Reshaping a minibinder against a C_GCAxxG_C_C family protein

The target is a C_GCAxxG_C_C family protein, or possibly one domain of it: MEREKIIDDVRIKAGGCFQRGEFYCSEAVIHTLNEFLGWPYDRSIVRLAAGFPVGIGRSGCVCGAISGGVMALGIVYGRDPGNAMNSGMFQVAAELHDHIKKLYKSTCCRVITKDLVFDSPERKAHCVKITGEVAAWLADKFLDDEALKGKIHPVER

The starting design is a 63-residue minibinder: QSAEERLFRQMGLDEPGRAYVRARLAAAGITDEDSERFPREGWRLALEYREQNLGPERFYAAI

Predicted structure:
């Protein structure tokens, strides 16, 4: 059962939150994965993601969905102050980055959307797909982690 | 088609918006042949104009 459905629900939730304008790309990712992990942080954690949309305050790079995804890795793999670096975190963060780059040929908003007109439905739909893909990829990674067993929760579409 | 024209089409800029971006790039000494500065600065200026022109509600609904 249900691994594909669990992952698809995460994809649809994150993409949908962004599509409906409830959250921007970075915010939708961290909000959805906070839910997926059983709300370990207050919902206001999205405030920390507010500056990343459109490539860090409209600078065009890096994609806010990726940034939100990297923040979401911190929910479970972040270190407490003074503790040693979690070397696995760098590996998974780089894998997320490279996954998106492989699929979309860049990690920069301005390049990913170069053939799409700003404020067109097509541009929004493309970024919605990326947002869902980042969330889904992370959900898949979290499902493989035995230490997170029992902490995973279905998301509400 | 120049890098500037590609940017202007991507960002859906009207003539006042094109003038807005051109004037500010000129003041900064940035031409569209500056492959290091133009992509980032042109992009930021274009979105700055779109936010002013659309107003915050419509702009943030578009991003």
């Amino acid at each position: 059962m249900e691994r594909e459905k669990i992952i698809d629900d995460v994809r649809i939730k994150a993409g949908g939150c962004f599509q409906r304008g409830e959250f921007y790309c970075s915010e939708a990712v961290i909000h959805t994965l906070n839910e997926f992990l059983g709300w370990p942080y207050d919902r206001s954690i999205v405030r920390l993601a507010a500056g990343f949309p459109v490539g860090i305050g409209r600078s065009g790079c890096v994609c806010g969905a990726i940034s939100g995804g990297v923040m979401a890795l911190g929910i479970v793999y972040g270190r407490d102050p003074g503790n040693a670096m979690n070397s696995g975190m760098f590996q998974v963060a780089a894998e997320l980055h490279d996954h998106i780059k492989k699929l979309y040929k860049s990690t920069c908003c301005r390049v990913i959307t170069k053939d799409l007109v700003f404020d067109s439905p097509e541009r929004k739909a493309h970024c919605v797909k990326i947002t869902g893909e980042v969330a889904a990829w992370l959900a898949d990674k979290f499902l493989d982690d035995e230490a997170l067993k029992g902490k995973i929760h279905p998301v509400e579409r | 088609q120049s890098a500037e024209e590609r940017l202007f089409r991507q960002m859906g800029l009207d003539e006042p918006g094109r003038a807005y971006v051109r004037a500010r790039l000129a003041a900064a000494g940035i031409t569209d042949e500056d492959s290091e500065r133009f992509p980032r600065e042109g992009w930021r200026l274009a979105l700055e104009y779109r936010e002013q022109n659309l107003g915050p509600e419509r702009f943030y609904a578009a991003i």

The site combines hydrophobic and aromatic side chains on the target's loops (Tyr24, Val54 and Phe118) with charged ones (Arg58, Arg110, Asp119 and Arg123). From the binder's first helix, Gln10 hydrogen bonds to target Arg110, Thr113 and Phe118. The third helix sets Trp43 against target Val54, Gly60 and their neighbors, and pairs Glu51 with target Arg58. The fourth helix and the chain's tip reach target Tyr24 and Phe118.

All structures and outcomes here are computed predictions, not laboratory measurements.

1. The first variant combines Pro39→Leu and Ile63→Phe. Pro39 only grazes target Arg110, while Ile63, the binder's last residue, rests against target Tyr24, Val54 and Phe118. The modelled interface improves, and this becomes the working design. Leu39 stays peripheral, but Phe63 keeps the old contacts and adds target Arg58. Binder Glu36 gains a salt bridge to target Arg110, and binder Trp43 reaches target Phe118. Meanwhile, binder Arg40 and Trp43 let go of target Ser59, and binder Phe59 leaves Phe118. The aromatic ring may fill its patch better, and removing proline may steady the third helix, but the effects cannot be separated.

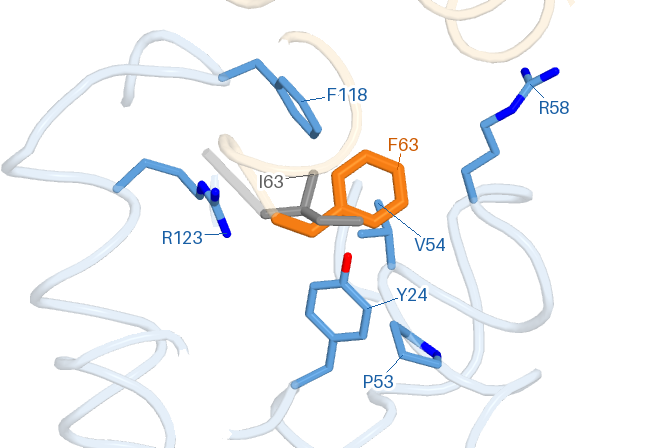
Ile63→Phe near target Tyr24, Val54, Arg58 and Phe118, with the old side chain in gray, the new one in orange and target residues in blue. Dashes in these pictures mark polar contacts in a single prediction; the text counts only contacts that most of the models share.

2. Leu39→Tyr and Arg44→Tyr replace third-helix residues that lightly brush target Arg110 and Arg58, respectively. The variant ranks lower and is set aside. Tyr39 lies against Arg110 and hydrogen bonds to its backbone, while Tyr44 touches and hydrogen bonds to target Ser59. Target Phe118 regains binder Phe59 but loses binder Trp43, an exchange that may cost more than the new bonds provide.

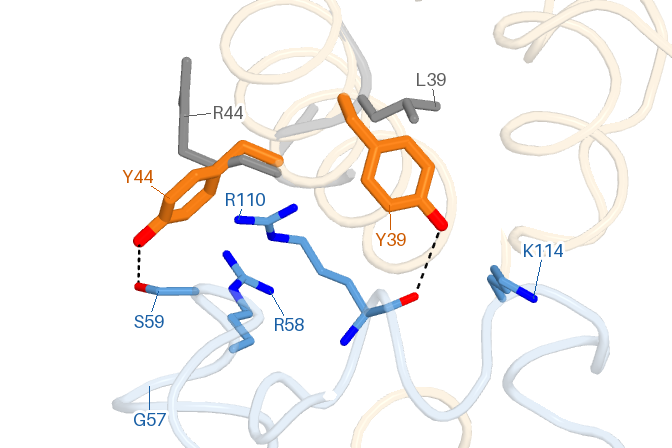
Leu39→Tyr and Arg44→Tyr with target Arg58, Ser59 and Arg110.

3. Ala62→Phe enlarges a fourth-helix residue that touches target Asp119 and hydrogen bonds through its backbone to target Arg123. The substitution is computed to be unfavorable, so alanine stays. Phe62 keeps those contacts and adds target Phe118, while binder Leu39, Arg44 and Phe59 also gain contacts. Once again, however, binder Trp43 loses Phe118, which suggests that this pairing matters more than extra contact elsewhere.

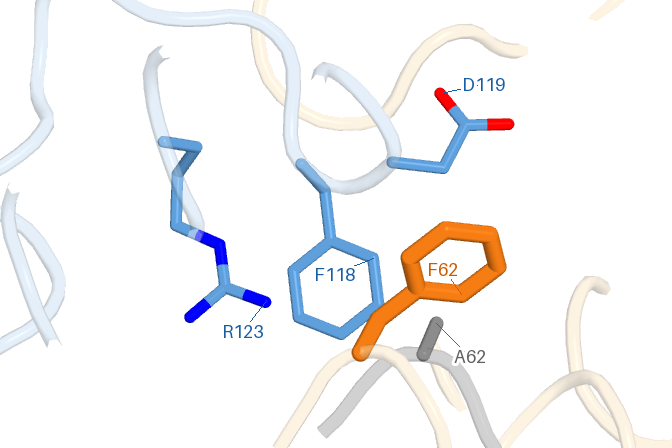
Ala62→Phe with target Phe118, Asp119 and Arg123.

4. Glu36→Arg comes with Tyr60→Ser. Glu36 forms the salt bridge to target Arg110, and the backbone of Tyr60 hydrogen bonds to target Tyr24. The pair underperforms badly in silico and is dropped. The binder can no longer be placed reliably, so there are no new contacts to read. Repulsion between Arg36 and target Arg110 is plausible, though losing the tyrosine ring could also contribute.

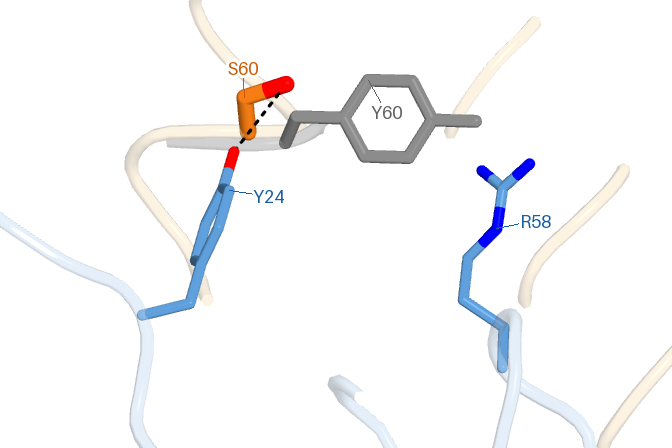
Tyr60→Ser with target Tyr24 and Arg58.

5. Leu47→Asp and Phe59→Ala alter residues that lean on target Arg58, with Leu47 also touching target Phe118. The modelled interface deteriorates sharply, leaving no dependable binding mode, and neither substitution is kept. Aspartate might seem a natural partner for arginine, but burying a charge beside Phe118 is probably costly, and alanine removes nonpolar surface as well. Either change could be responsible.

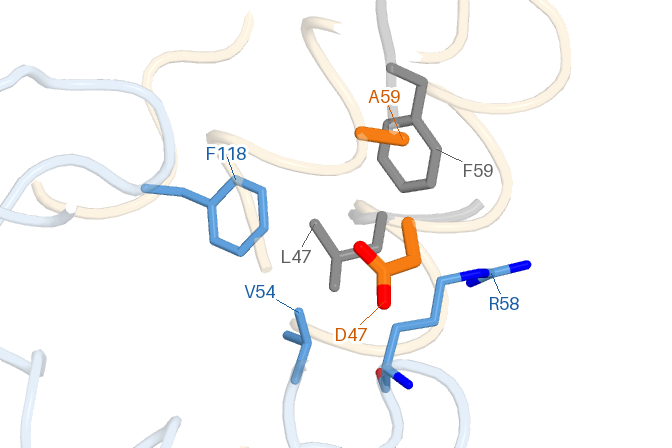
Leu47→Asp and Phe59→Ala, overlaid on the working design's pose, with target Val54, Arg58 and Phe118.

6. Met11→Glu changes a first-helix residue that sits against target Phe118. It is predicted to weaken binding greatly, and methionine stays. No convincing complex emerges. The likely difficulty is that a carboxylate must give up water to approach the aromatic ring, which offers little in return.

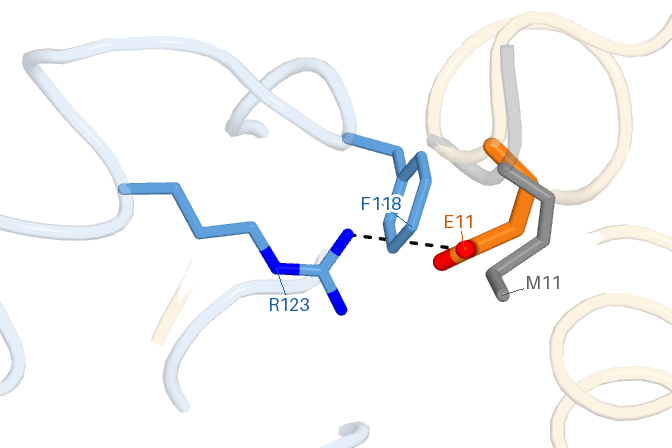
Met11→Glu with target Phe118 and Arg123.

7. Glu36→Leu and Arg40→Thr both lie near target Arg110, which Glu36 pairs with and Arg40 only skims. This variant ranks far lower, with its position on the target uncertain, and is discarded. Leucine cannot form the salt bridge, which may explain the result, although the threonine's share is unknown.

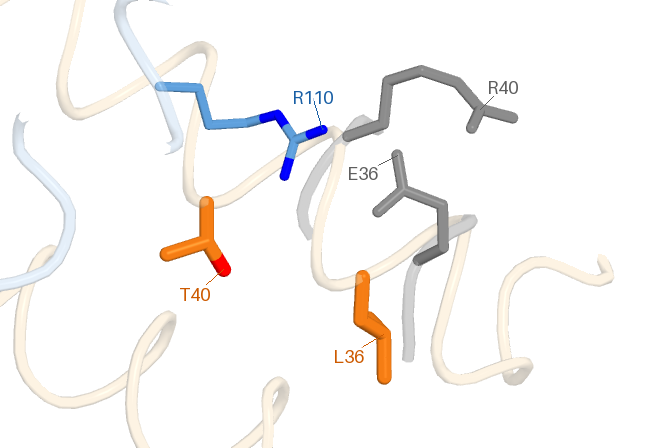
Glu36→Leu and Arg40→Thr, overlaid on the working design's pose, with target Arg110.

8. Glu36→Trp and Tyr60→Trp put large rings at the positions that engage target Arg110 and Tyr24. The combination is computed to be highly unfavorable, and the working design stands. With no trustworthy pose, the cause is open: the acid at position 36 is gone again, but either tryptophan might also be too bulky.

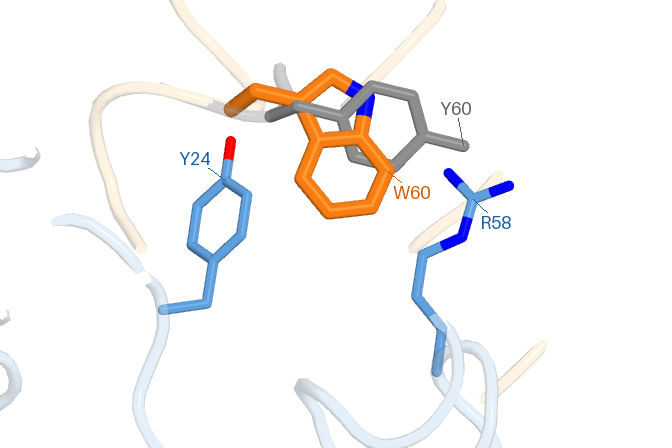
Tyr60→Trp with target Tyr24 and Arg58.

9. Leu47→Arg changes only the third-helix leucine that contacts target Arg58 and Phe118. The variant underperforms by a wide margin in silico and is not kept. The binder finds no well-defined placement. Arginine would bring a positive charge next to Arg58 and into a nonpolar contact, so this position probably needs an uncharged, hydrophobic side chain.

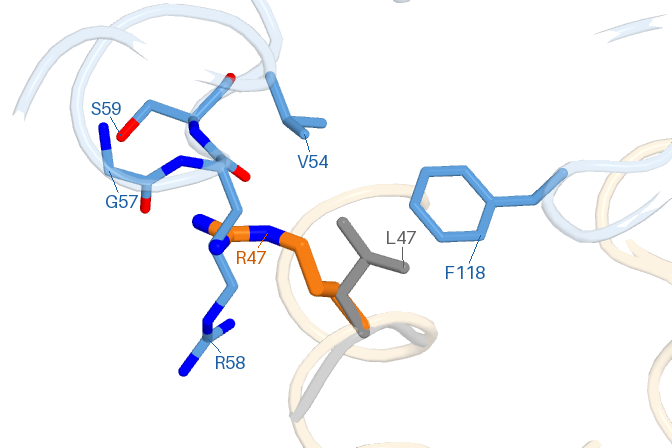
Leu47→Arg, overlaid on the working design's pose, with target Val54, Arg58 and Phe118.

10. Arg50→Met replaces a third-helix residue that forms a salt bridge with target Asp119. The variant ranks higher and becomes the working design. Met50 gives up the bridge and settles against target Phe118. An exposed ion pair often contributes little because water competes for both partners, so nonpolar contact with the ring may be the better trade here.

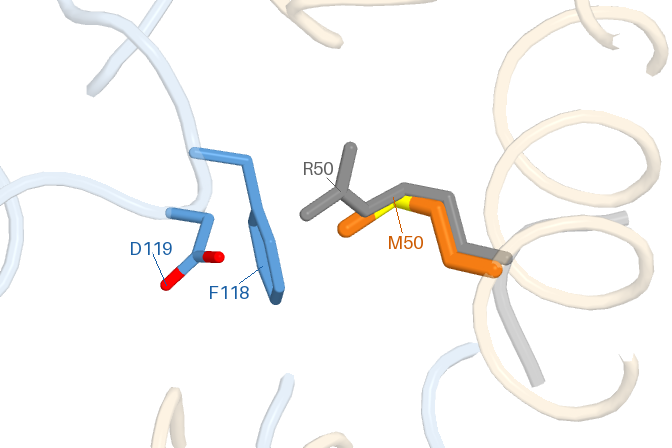
Arg50→Met with target Phe118 and Asp119.

11. Glu36→Asp shortens the partner of target Arg110 by one carbon while preserving its charge. The modelled interface deteriorates markedly, so glutamate remains. Asp36 makes no consistent contact with the target, and binder Phe63 loses a backbone hydrogen bond to target Arg123. This substitution isolates position 36 and suggests that the acid needs glutamate's reach as well as its charge.

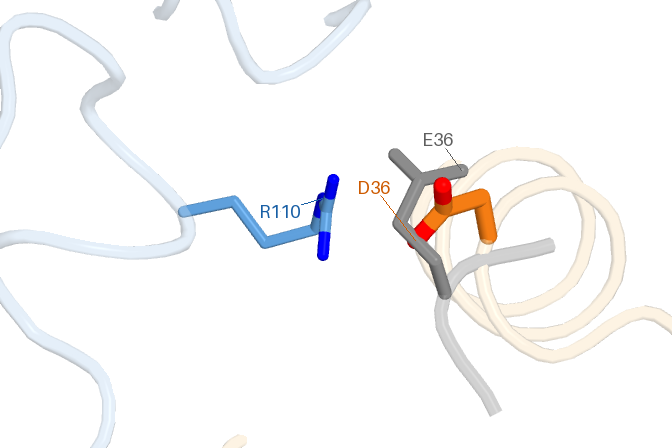
Glu36→Asp with target Arg110.

12. Arg9→Met alters a first-helix residue that has only a glancing contact with target Val117. The variant ranks far lower, yields no reliable complex and is dropped. The interface contacts do not explain this result.

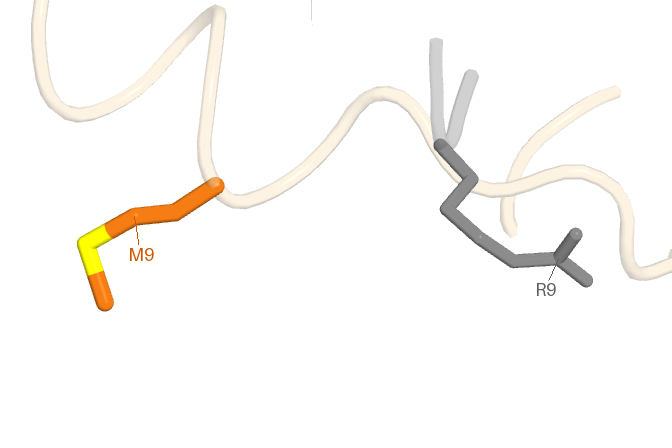
Arg9→Met, overlaid on the working design's pose, with no target residue close enough to be drawn.

13. Gln10→Met is paired with Leu47→Phe. Gln10 hydrogen bonds to the backbones of target Arg110 and Thr113 and to the Thr113 side chain. It also touches target Lys114 and shares a backbone-to-backbone hydrogen bond with target Phe118. Leu47 lies against target Arg58 and Phe118. Together the substitutions are predicted to weaken binding severely, and neither is carried forward. The binder's placement is unresolved. Methionine cannot reproduce glutamine's side-chain hydrogen bonds, and a rigid ring may crowd position 47, so either could be at fault.

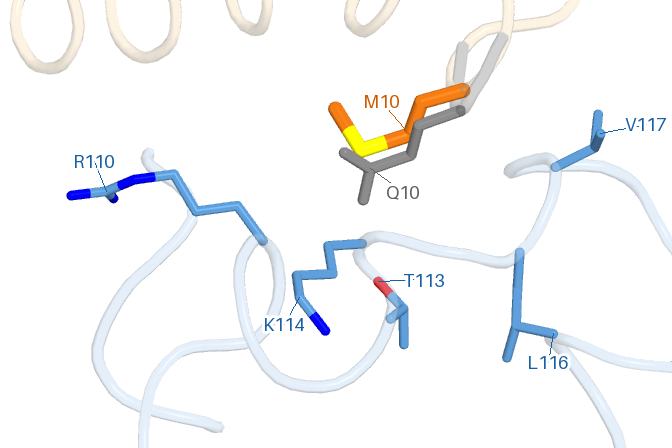
Gln10→Met with target Arg110, Thr113 and Lys114.

14. Gly12→Leu adds a side chain in the loop after the first helix, where glycine just brushes target Val117. The change is computed to be strongly unfavorable, with no clear docking arrangement, and glycine stays. So slight a contact explains little. The loop may need backbone angles that suit glycine, or it may lack room for leucine.

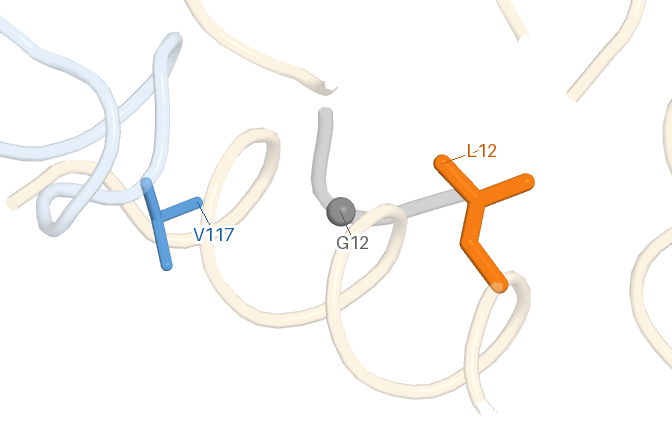
Gly12→Leu, overlaid on the working design's pose, with target Val117.

15. Phe63→Gln replaces the terminal residue, whose ring meets target Tyr24, Val54, Arg58 and Phe118 and whose backbone bonds to target Arg123. In silico the variant underperforms heavily, and phenylalanine is retained. No credible pose remains. A polar amide is probably a poor match for a patch that accommodates both isoleucine and phenylalanine.

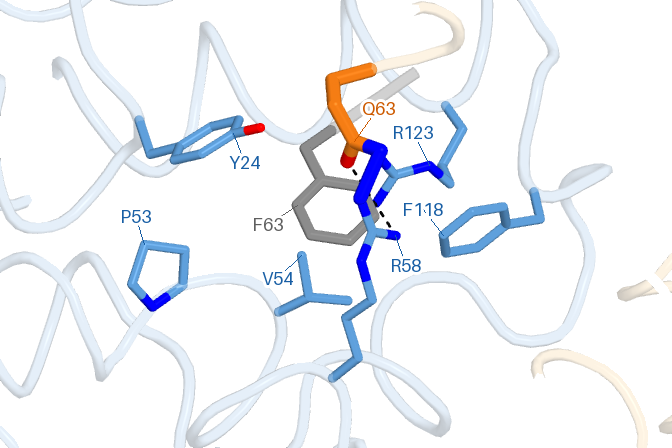
Phe63→Gln with target Tyr24, Val54, Arg58, Phe118 and Arg123.

16. Leu47→Met puts a longer, unbranched side chain where leucine touches target Arg58 and Phe118. The variant outperforms the working design in silico and replaces it. Met47 keeps both partners, while binder Met11 and Met50 lose their contacts with Phe118. The contacts alone do not explain the gain, but a flexible, uncharged chain may fit this space more comfortably.

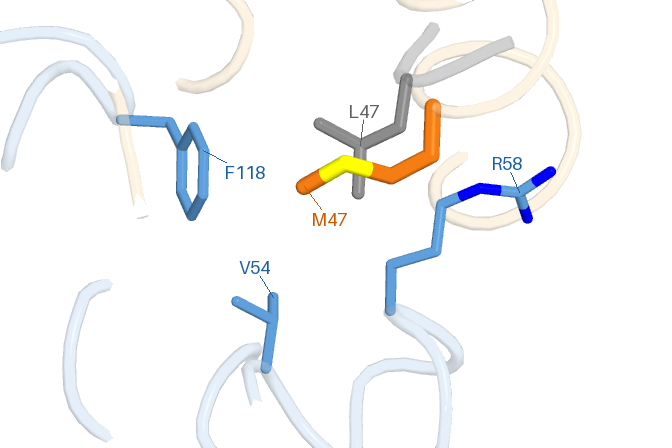
Leu47→Met with target Val54, Arg58 and Phe118.

The best design overall is variant 16, which carries Pro39→Leu, Leu47→Met, Arg50→Met and Ile63→Phe. It ranks far higher than the starting design, and its interface is predicted with confidence.

Its sequence is: QSAEERLFRQMGLDEPGRAYVRARLAAAGITDEDSERFLREGWRLAMEYMEQNLGPERFYAAF

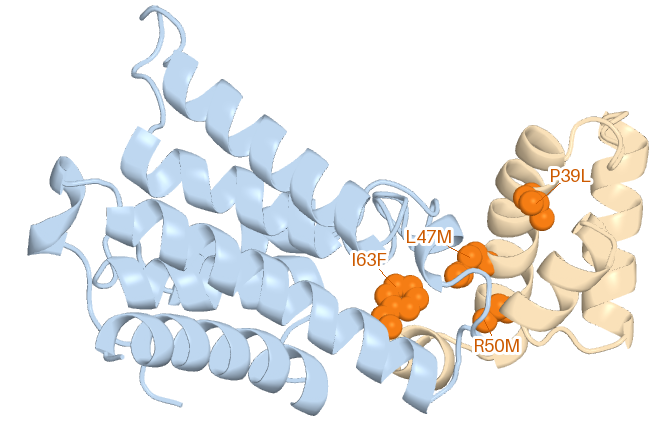
The whole final complex, with the target in pale blue, the binder in pale orange and the side chains that differ from the start as orange spheres.

What does this target want from a binder? The predictions favor hydrophobic side chains around target Phe118, Val54 and Arg58. Binder Trp43 and Phe63 supply aromatic rings there, although Trp43 is never substituted, so its importance is inferred from its contacts. Methionine is preferred over leucine at binder position 47 and over arginine at 50, while alanine fares better than phenylalanine at 62.

Around that patch, the predictions favor precisely placed polar groups. The clearest case is binder Glu36, which reaches target Arg110 where aspartate does not. The final model also retains the hydrogen bonds of binder Gln10, rests binder Arg40 against target Arg110, and engages target Arg58 through a salt bridge from Glu51 and contact with Phe59. None of those roles is tested in isolation.

The predictions argue against an acid at binder position 11, a charge at 47, a polar side chain at 63, and added bulk that draws Trp43 away from target Phe118. They also favor keeping binder Arg9 and Gly12, even though both hardly meet the target.